Nanobody variants against a Methanobrevibacter DUF4440 protein

The target is a DUF4440 domain-containing protein from Methanobrevibacter.

Target sequence: MSDVEILSKRTFGGAEKEVLDSFVEYQQALIDKNEDKLNELMADDYILTHMSGKKQTKAQFIEEVMNGTLNYFKSEIHDPNILFDDDENATFISDVTLTARVYGASGAWTIDTVMDFKKINGKWIIGKWDT

Starting nanobody, numbered sequentially: EVQLVESGGGLVQPGGSLTLSCAASGFTVSNYQMAWYRQAPGKKRELVAGINRRGTMYYMDSVKGRFTISRDNAKNSVYLQMNSLRAEDTAVYYCARLVSQNSGSDGNNHWGQGTLVTVSS

Modelled complex:
């Protein structure tokens, strides 16, 4: 059973669905602590900016997911929008509610999520794409 | 300090037009993805239109062909031209500066205070 839910009144197809599916895989990989999938879905130069403003490299983020410092249980994706700059570059925009225990605090946090994706070898990868 | 100040809202009849303005300070609008959101009473805030750093414009299906986003770099401002307005467009409209969470850029997403648009017969 997937712990990632898409809460939207519309349906998604084509490239839009491809990007959404990659984001869903990413959220599920966080919940499952699937290190291999996280490495596949994230670019090596990835920098995560947390809601607090804290920044982490890909390696730092994955380490904290794997050791349980960042522990995610559920992801609710509200009315996602996928905005294409071209065939290989997209921005994912959604309010995402994460149920988690992070740095010792348990709760649900709604994040105004903006994430850049680039299509590389047929797969949409999260990364530091565009300056 | 980042500031976004919306203006141009008001009362308009169905079929009418309005131009919303967003004056930005504390940052350069062309360095960020800029967007307009709206929030109708009892509803969640929703994306309406946006313009990325390269100038690529995008619109939600509900407003395509009726709304036009634009950016004036000299005035550090973003605009939303709204034509053929409908009752369903009634909402508080917010200008937003969007920062990708995976870019490593400083700062967070930011919204202005909003400007009310009422479309009423």
């Amino acid at each position: 059973m997937s712990d990632v839910e898409i809460l939207s009144k519309r349906t998604f197809g084509g490239a839009e669905k491809e990007v959404l599916d990659s984001f869903v895989e990413y959220q599920q990989a966080l919940i499952d602590k699937n290190e291999d999938k996280l490495n596949e879905l994230m670019a090596d130069d990835y920098i995560l900016t947390h809601m607090s403003g804290k920044k982490q490299t890909k390696a730092q983020f994955i380490e904290e997911v794997m050791n349980g410092t960042l522990n995610y249980f559920k992801s609710e994706i509200h009315d996602p929008n996928i905005l294409f700059d071209d065939d290989e570059n997209a921005t994912f925009i959604s309010d995402v509610t994460l149920t988690a225990r992070v740095y010792g605090a348990s709760g649900a946090w709604t994040i105004d999520t903006v994430m850049d994706f680039k299509k590389i070898n047929g797969k949409w990868i999260i990364g530091k794409w565009d300056t | 300090e980042v500031q976004l100040v919306e203006s141009g809202g008001g009362l308009v009849q169905p079929g009418g037009s309005l131009t919303l303005s967003c004056a930005a300070s504390g940052f350069t609008v062309s360095n960020y993805q800029m967007a307009w959101y709206r929030q109708a009473p009892g509803k969640k805030r929703e994306l309406v239109a946006g313009i990325n750093r390269r100038g690529t414009m995008y619109y939600m299906d509900s407003v395509k062909g009726r709304f036009t986003i634009s950016r004036d770099n000299a005035k550090n401002s973003v605009y939303l031209q709204m034509n053929s307005l409908r009752a369903e467009d009634t909402a508080v409209y917010y200008c937003a500066r969007l920062v990708s969470q995976n870019s490593g850029s400083d700062g967070n997403n930011h919204w202005g205070q909003g400007t009310l648009v009422t479309v009423s017969s």

All structures and effects described here are computed, and none has been measured in an experiment.

As far as binding the target goes, Y58H is predicted to be beneficial compared with the starting nanobody. This CDR2 tyrosine rests against target L83. Histidine keeps that contact, adds one with target F84 and hydrogen bonds to the F84 backbone. The smaller ring probably puts a polar nitrogen where the target strand can use it. Binder R53 loses its hold on target T131, but the variant still becomes the reference, the design that further mutations are made on and compared with.

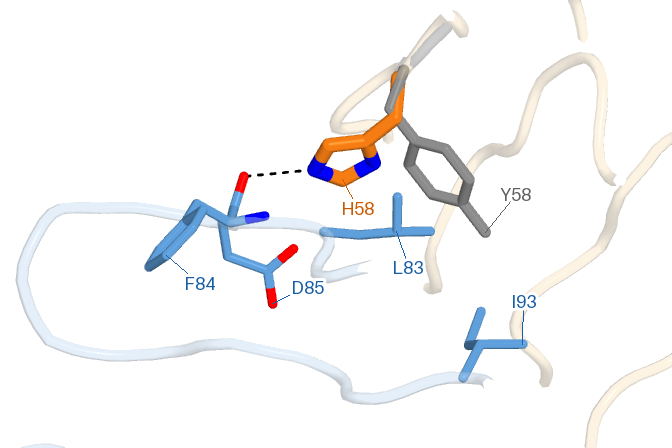
Y58H beside target L83, F84 and D85, with the old side chain gray, the new one orange and target residues blue. Only one of the repeated predictions is pictured each time, with dashes for its possible hydrogen bonds; the text follows the consensus of the predictions, so the two can differ.

L98N+S105M on the binder: predicted binding far down against the reference. In CDR3, L98 grazes the hydrophobic target residues I93 and V114, while the S105 backbone hydrogen bonds to target K55. The variant cannot be placed reliably. A polar amide may suit that hydrophobic patch poorly, although the two mutations cannot be separated.

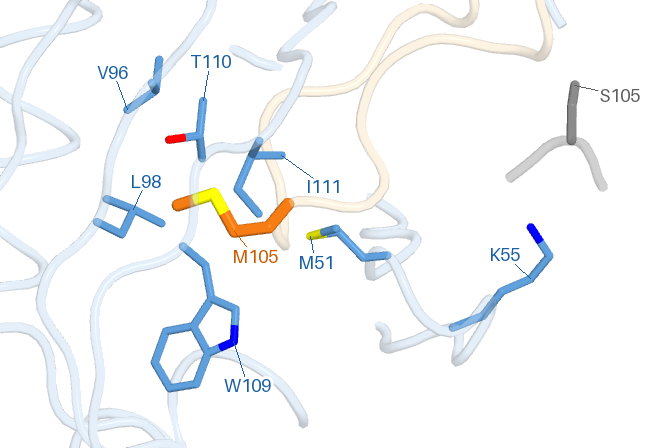
S105M, with the variant laid onto the reference pose, near target M51, K55 and W109.

H58F seems to diminish predicted affinity. No dependable pose comes out, so its contacts are unknown. Phenylalanine offers a ring for target L83 but cannot make histidine's hydrogen bond to the target F84 backbone. Together with the tyrosine result, this suggests that position 58 benefits from a well-placed polar group as well as a ring.

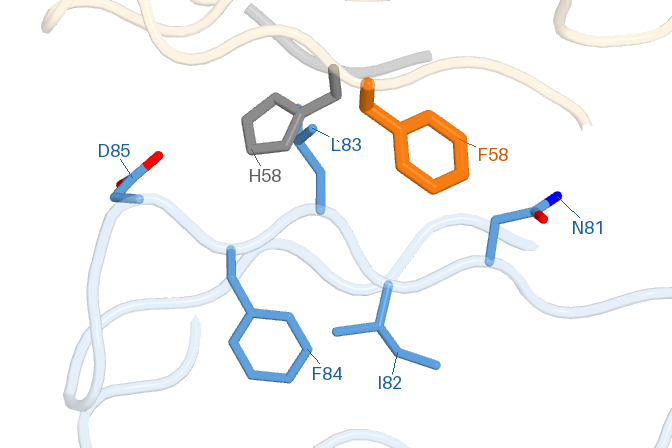
H58F beside target N81, L83 and F84.

Per the model, binding after V99F moves sharply downward from the reference. This CDR3 valine only brushes target V114, yet phenylalanine leaves the binding mode unresolved. So light a contact does not explain the loss, and the bulky ring may instead disturb the loop's shape.

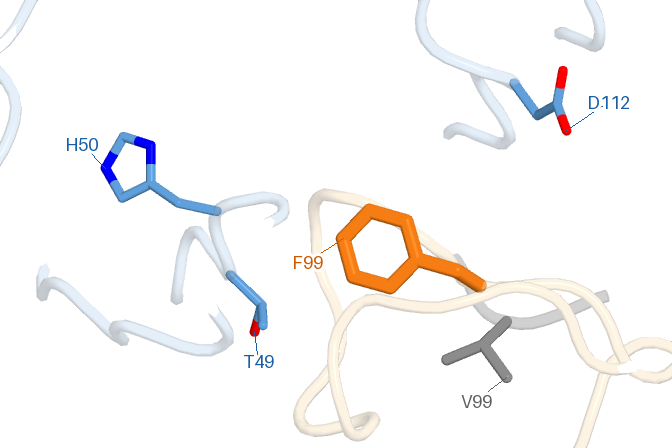
V99F with target T49, H50 and D112.

As for binding the target, V99L is predicted to be strongly detrimental. Leucine is also hydrophobic and just one carbon larger, but the light touch on target V114 gives way to an uncertain pose. Valine's compact, beta-branched shape favors an extended backbone, which could be what both leucine and phenylalanine lack.

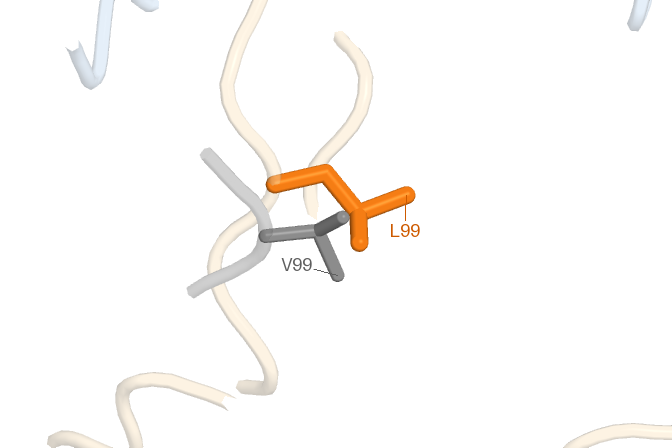
V99L, with no target residue close enough to be drawn.

N109Y on the binder: computed binding far below the reference. The CDR3 asparagine sits lightly against target D112 and V114, and with tyrosine there is no trustworthy complex. The site may have too little room for a large ring.

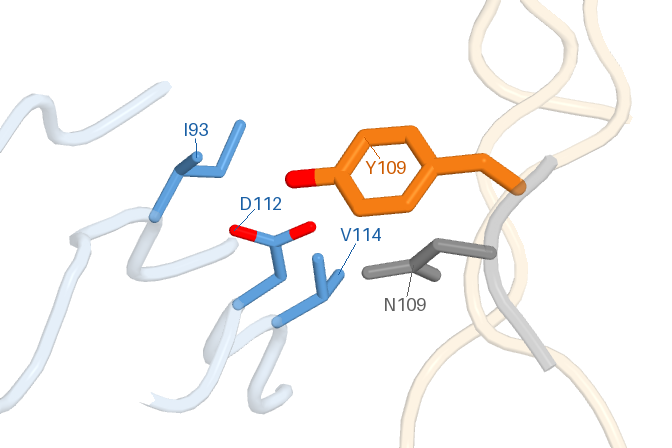
N109Y beside target I93, D112 and V114.

T56N+Q101E seems to diminish modelled affinity greatly. Binder T56 only skims target F84 and D85, whereas Q101 in CDR3 pairs backbone to backbone with target T49 and V114, lies against T113 and adds a side-chain hydrogen bond to the V114 backbone. The variant has no reliable pose. Glutamate lacks the amide donor and brings negative charge near target D112, making it a plausible cause, but T56N may contribute.

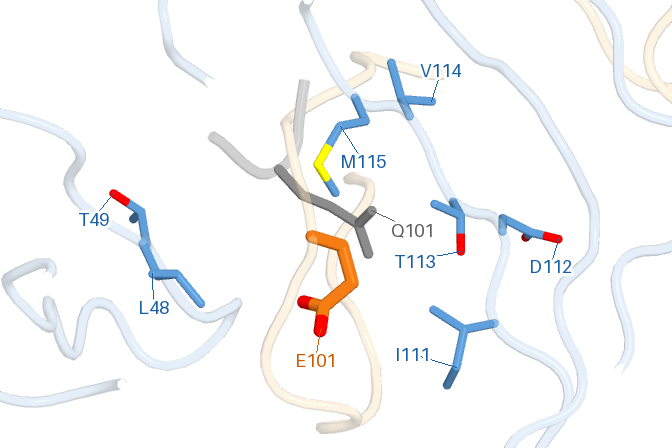
Q101E among target T49, D112, T113 and V114.

Per the model, L98I+G104T moves binding steeply downward. In the reference, binder L98 lightly meets target I93 and V114, and the G104 backbone hydrogen bonds to target K55. The new placement is too uncertain to read. Both mutations add beta branching to CDR3, and either might distort the loop.

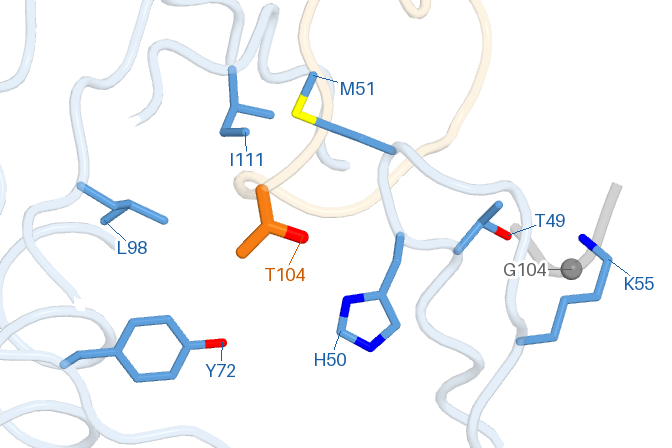
G104T, with the variant laid onto the reference pose, near target T49, H50, M51 and K55.

As far as binding goes, Q33E is expected to be very detrimental. The CDR1 glutamine hydrogen bonds to target T91, and glutamate yields no convincing complex. Since the two are almost the same shape, charge is the likely problem, with target D116 nearby.

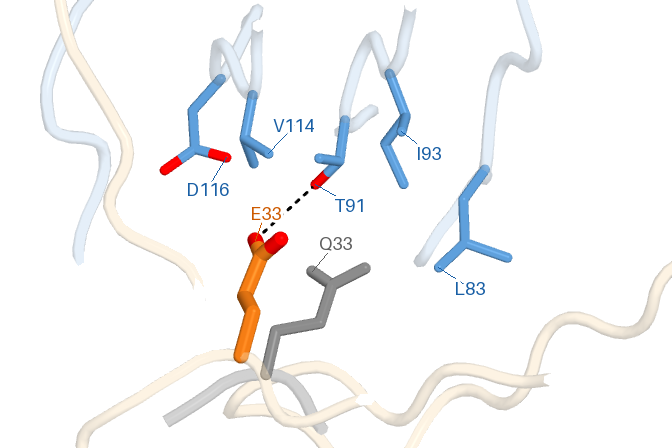
Q33E near target L83, T91 and D116.

N52T on the binder: predicted binding far up against the reference. Asparagine at this CDR2 position already hydrogen bonds to target D85, and threonine does so while also nestling against it. Elsewhere, binder R53 gains a salt bridge to target D116, and binder T56 and L98 close in on target D85 and I93 respectively, while binder N102 loses its bond to the target G127 backbone. The shorter side chain may let CDR2 seat more closely. This variant is the new reference.

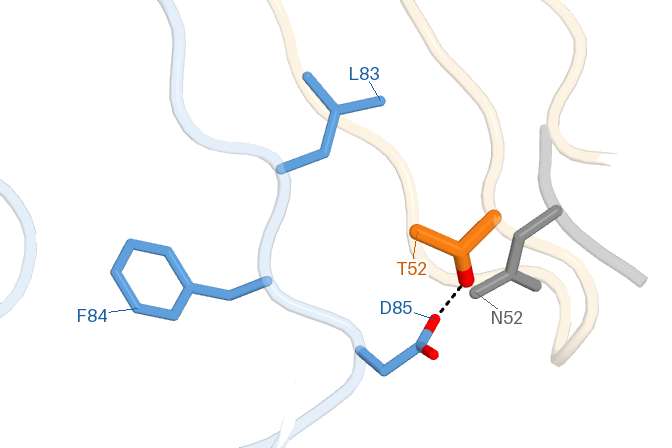
N52T beside target L83, F84 and D85.

S103G seems to lower predicted affinity. The CDR3 serine grazes target I47 and K128, and glycine is similarly loose against I47 and T49. The larger changes lie elsewhere: binder N102 regains target G127, but the binder loses the R53 salt bridge to target D116, the T56 packing against D85 and the Q101 side-chain bond to V114. Added loop flexibility could be responsible.

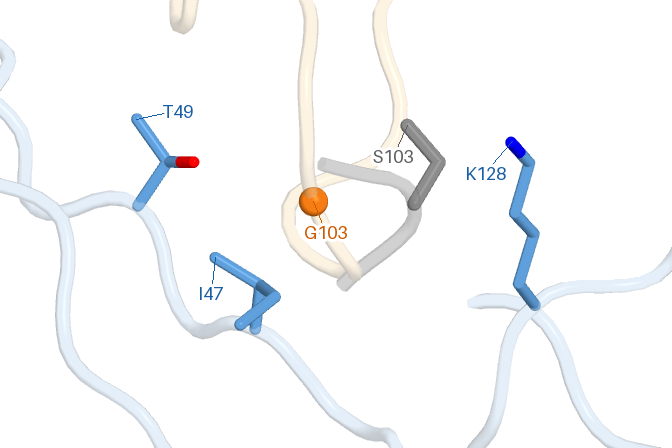
S103G near target I47, T49 and K128.

Per the model, binding after N109D falls far below the reference. Binder N109 now hydrogen bonds to the backbone of target D112. Aspartate keeps only faint contact with D112 and V114, and binder L98 slips off target I93. The likely cost is trading a hydrogen bond donor for a negative charge next to another aspartate.

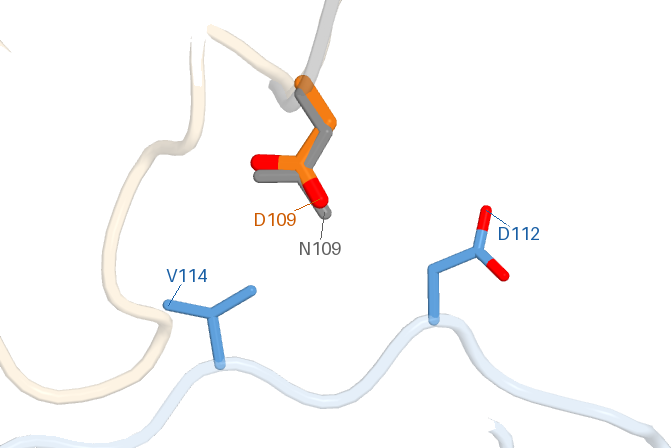
N109D beside target D112 and V114.

For binding the target, Q33N+S105R is predicted to be beneficial. Binder N33 keeps the hydrogen bond to target T91, though not glutamine's packing there. Position 105 exchanges a backbone hydrogen bond to target K55 for a salt bridge to target D130. Framework R45 also gains salt bridges to target D95 and D112, and binder R53 settles against D130. Arginine plausibly suits this acidic surface, but neither mutation is tested alone. Both go into the reference.

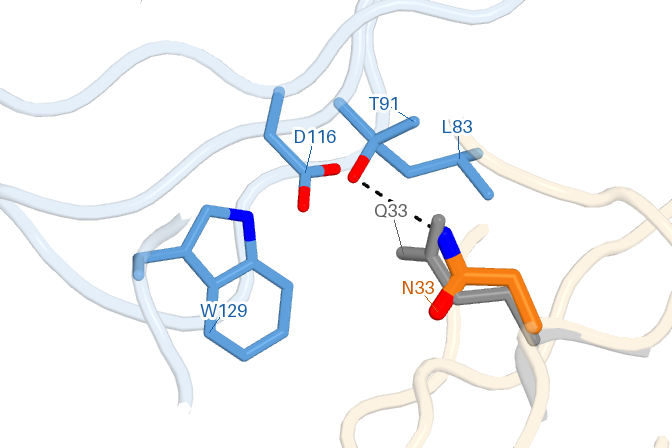
Q33N near target T91, D116 and W129.

S103P on the binder: modelled binding sharply down. Serine lightly contacts target I47, D116 and K128, whereas proline presses against target Y26 and M115 in a shifted pose. Binder N102 picks up target L48, but binder R53 and R54 both leave target W129, and R54 loses its salt bridge to D85. Proline's rigid backbone may reshape CDR3 at the expense of CDR2's grip. Given the glycine result, the loop appears to prefer serine's intermediate flexibility.

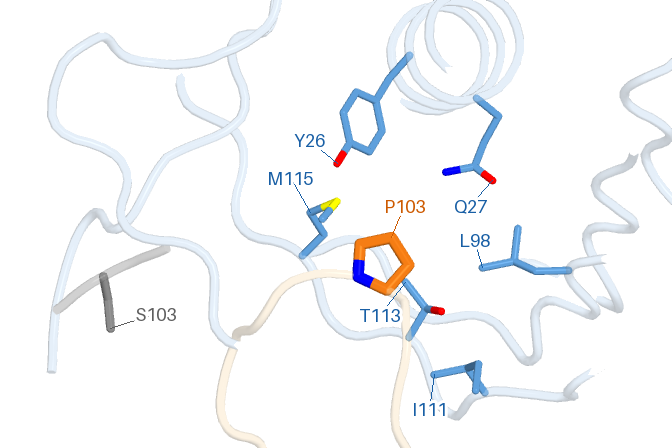
S103P, with the old binder laid onto the new pose, near target Y26, T113 and M115.

T52H+V99Y seems to reduce computed affinity severely. Binder T52 fits against target D85 and hydrogen bonds to it, while V99 just reaches target V114. With rings at both positions, no pose is credible. The earlier substitutions at 99 suggest that V99Y could suffice for the drop, so this says little about histidine at 52.

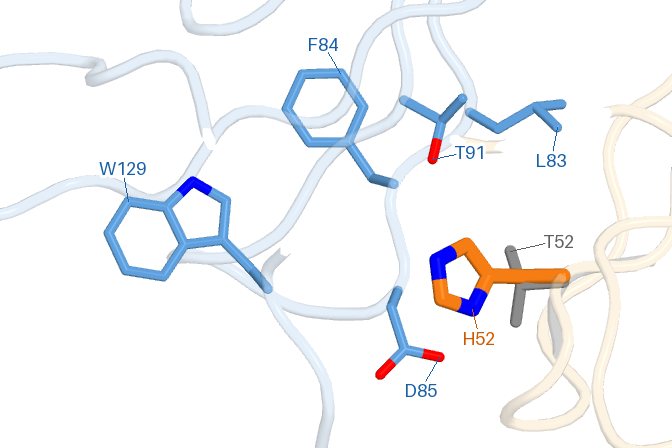
T52H near target L83, D85 and W129.

Per the model, binding after H58Y moves far downward. Restoring the starting tyrosine removes the histidine that contacts target L83 and F84 and bonds to the F84 backbone, and the complex becomes uncertain. This agrees with the earlier preference for histidine. The contacts do not explain why the gap is larger here, though a more closely seated CDR2 might leave less room.

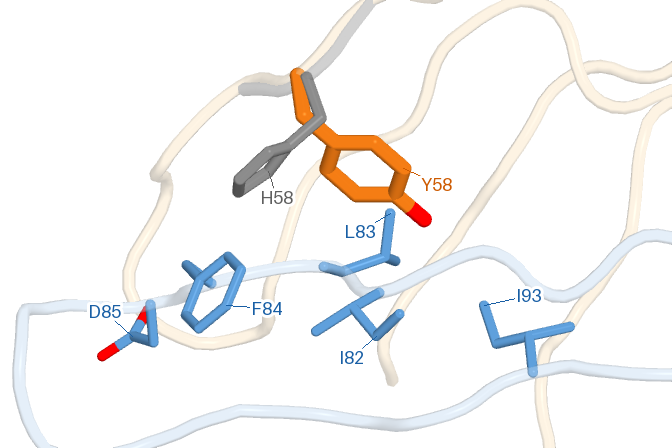
H58Y, with the variant laid onto the reference pose, beside target L83, F84 and D85.

As far as binding the target goes, T56M is predicted to be about neutral. The CDR2 threonine hydrogen bonds to both the side chain and the backbone of target D85. Methionine retains only the packing against D85, and binder R45 loses its salt bridge to target D95. Those bonds appear dispensable or compensated, perhaps because binder T52 and R54 still hold D85. The reference keeps threonine.

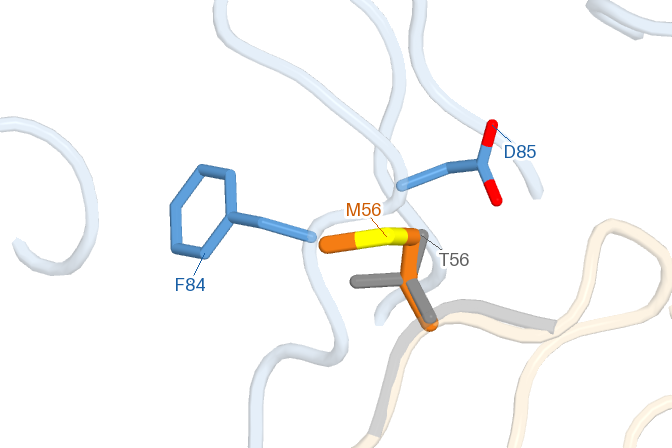
T56M beside target F84 and D85.

T56Y+G104N seems to diminish predicted affinity. Tyrosine lies against target D85 and D86 without threonine's hydrogen bonds, and binder N104 grazes target K128 without glycine's backbone bond to K55. Binder T52 and S100 gain packing on target L83 and V114 respectively, but salt bridges disappear from binder R45 to target D95 and D112 and from binder R53 to target D116. The tolerance for methionine at 56 casts suspicion on G104N, although tyrosine could have its own cost.

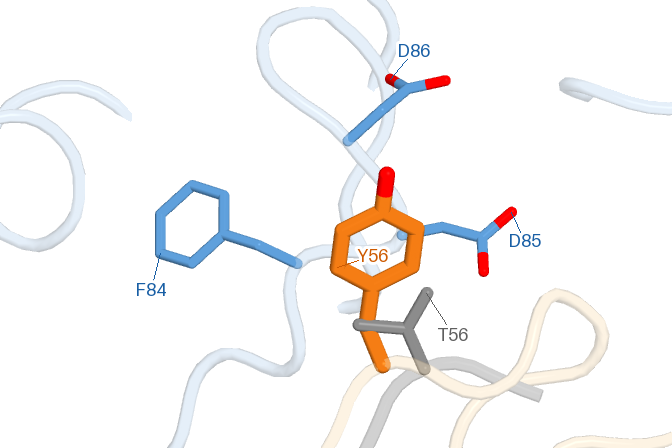
T56Y beside target F84, D85 and D86.

The best design overall is Q33N+N52T+Y58H+S105R, which is predicted to bind far better than the start and has a confidently modelled interface.

Its sequence: EVQLVESGGGLVQPGGSLTLSCAASGFTVSNYNMAWYRQAPGKKRELVAGITRRGTMHYMDSVKGRFTISRDNAKNSVYLQMNSLRAEDTAVYYCARLVSQNSGRDGNNHWGQGTLVTVSS

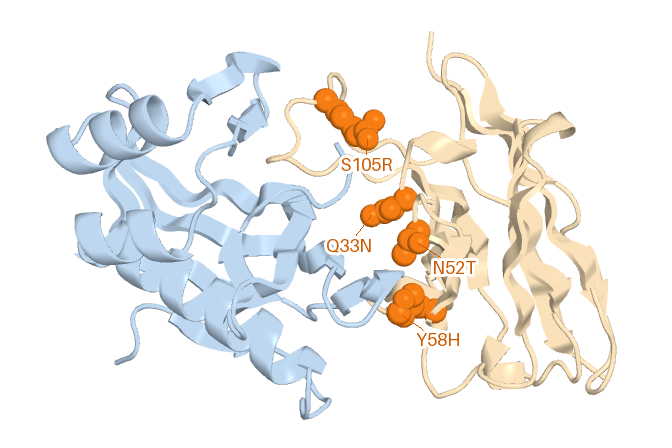
The whole final complex, with the target pale blue, the binder pale orange and side chains that differ from the start as orange spheres.

The predictions favor a binder that meets this target's aspartates with arginines: R45 at target D95 and D112, R53 at D116 and D130, R54 at D85 and D86, and R105 at D130. They also favor compact polar side chains along the target's strands. The clearest cases are binder T52 against target D85 and binder H58 against the F84 backbone, with neutral amides at binder 33 and 109 serving target T91 and the D112 backbone. Position 56 accepts threonine or methionine.

In CDR3, the predictions favor keeping L98 on the target's I93 and V114 patch, Q101 paired with target T49 and V114, and S100 and N102 at target D116. Binder V99, S103 and G104 may support that arrangement, although 98, 101 and 104 are changed only in pairs, and 100 and 102 not at all. They argue against new acidic residues near the target's aspartates, larger side chains at 99 or 109, glycine or proline at 103, and phenylalanine or tyrosine at 58.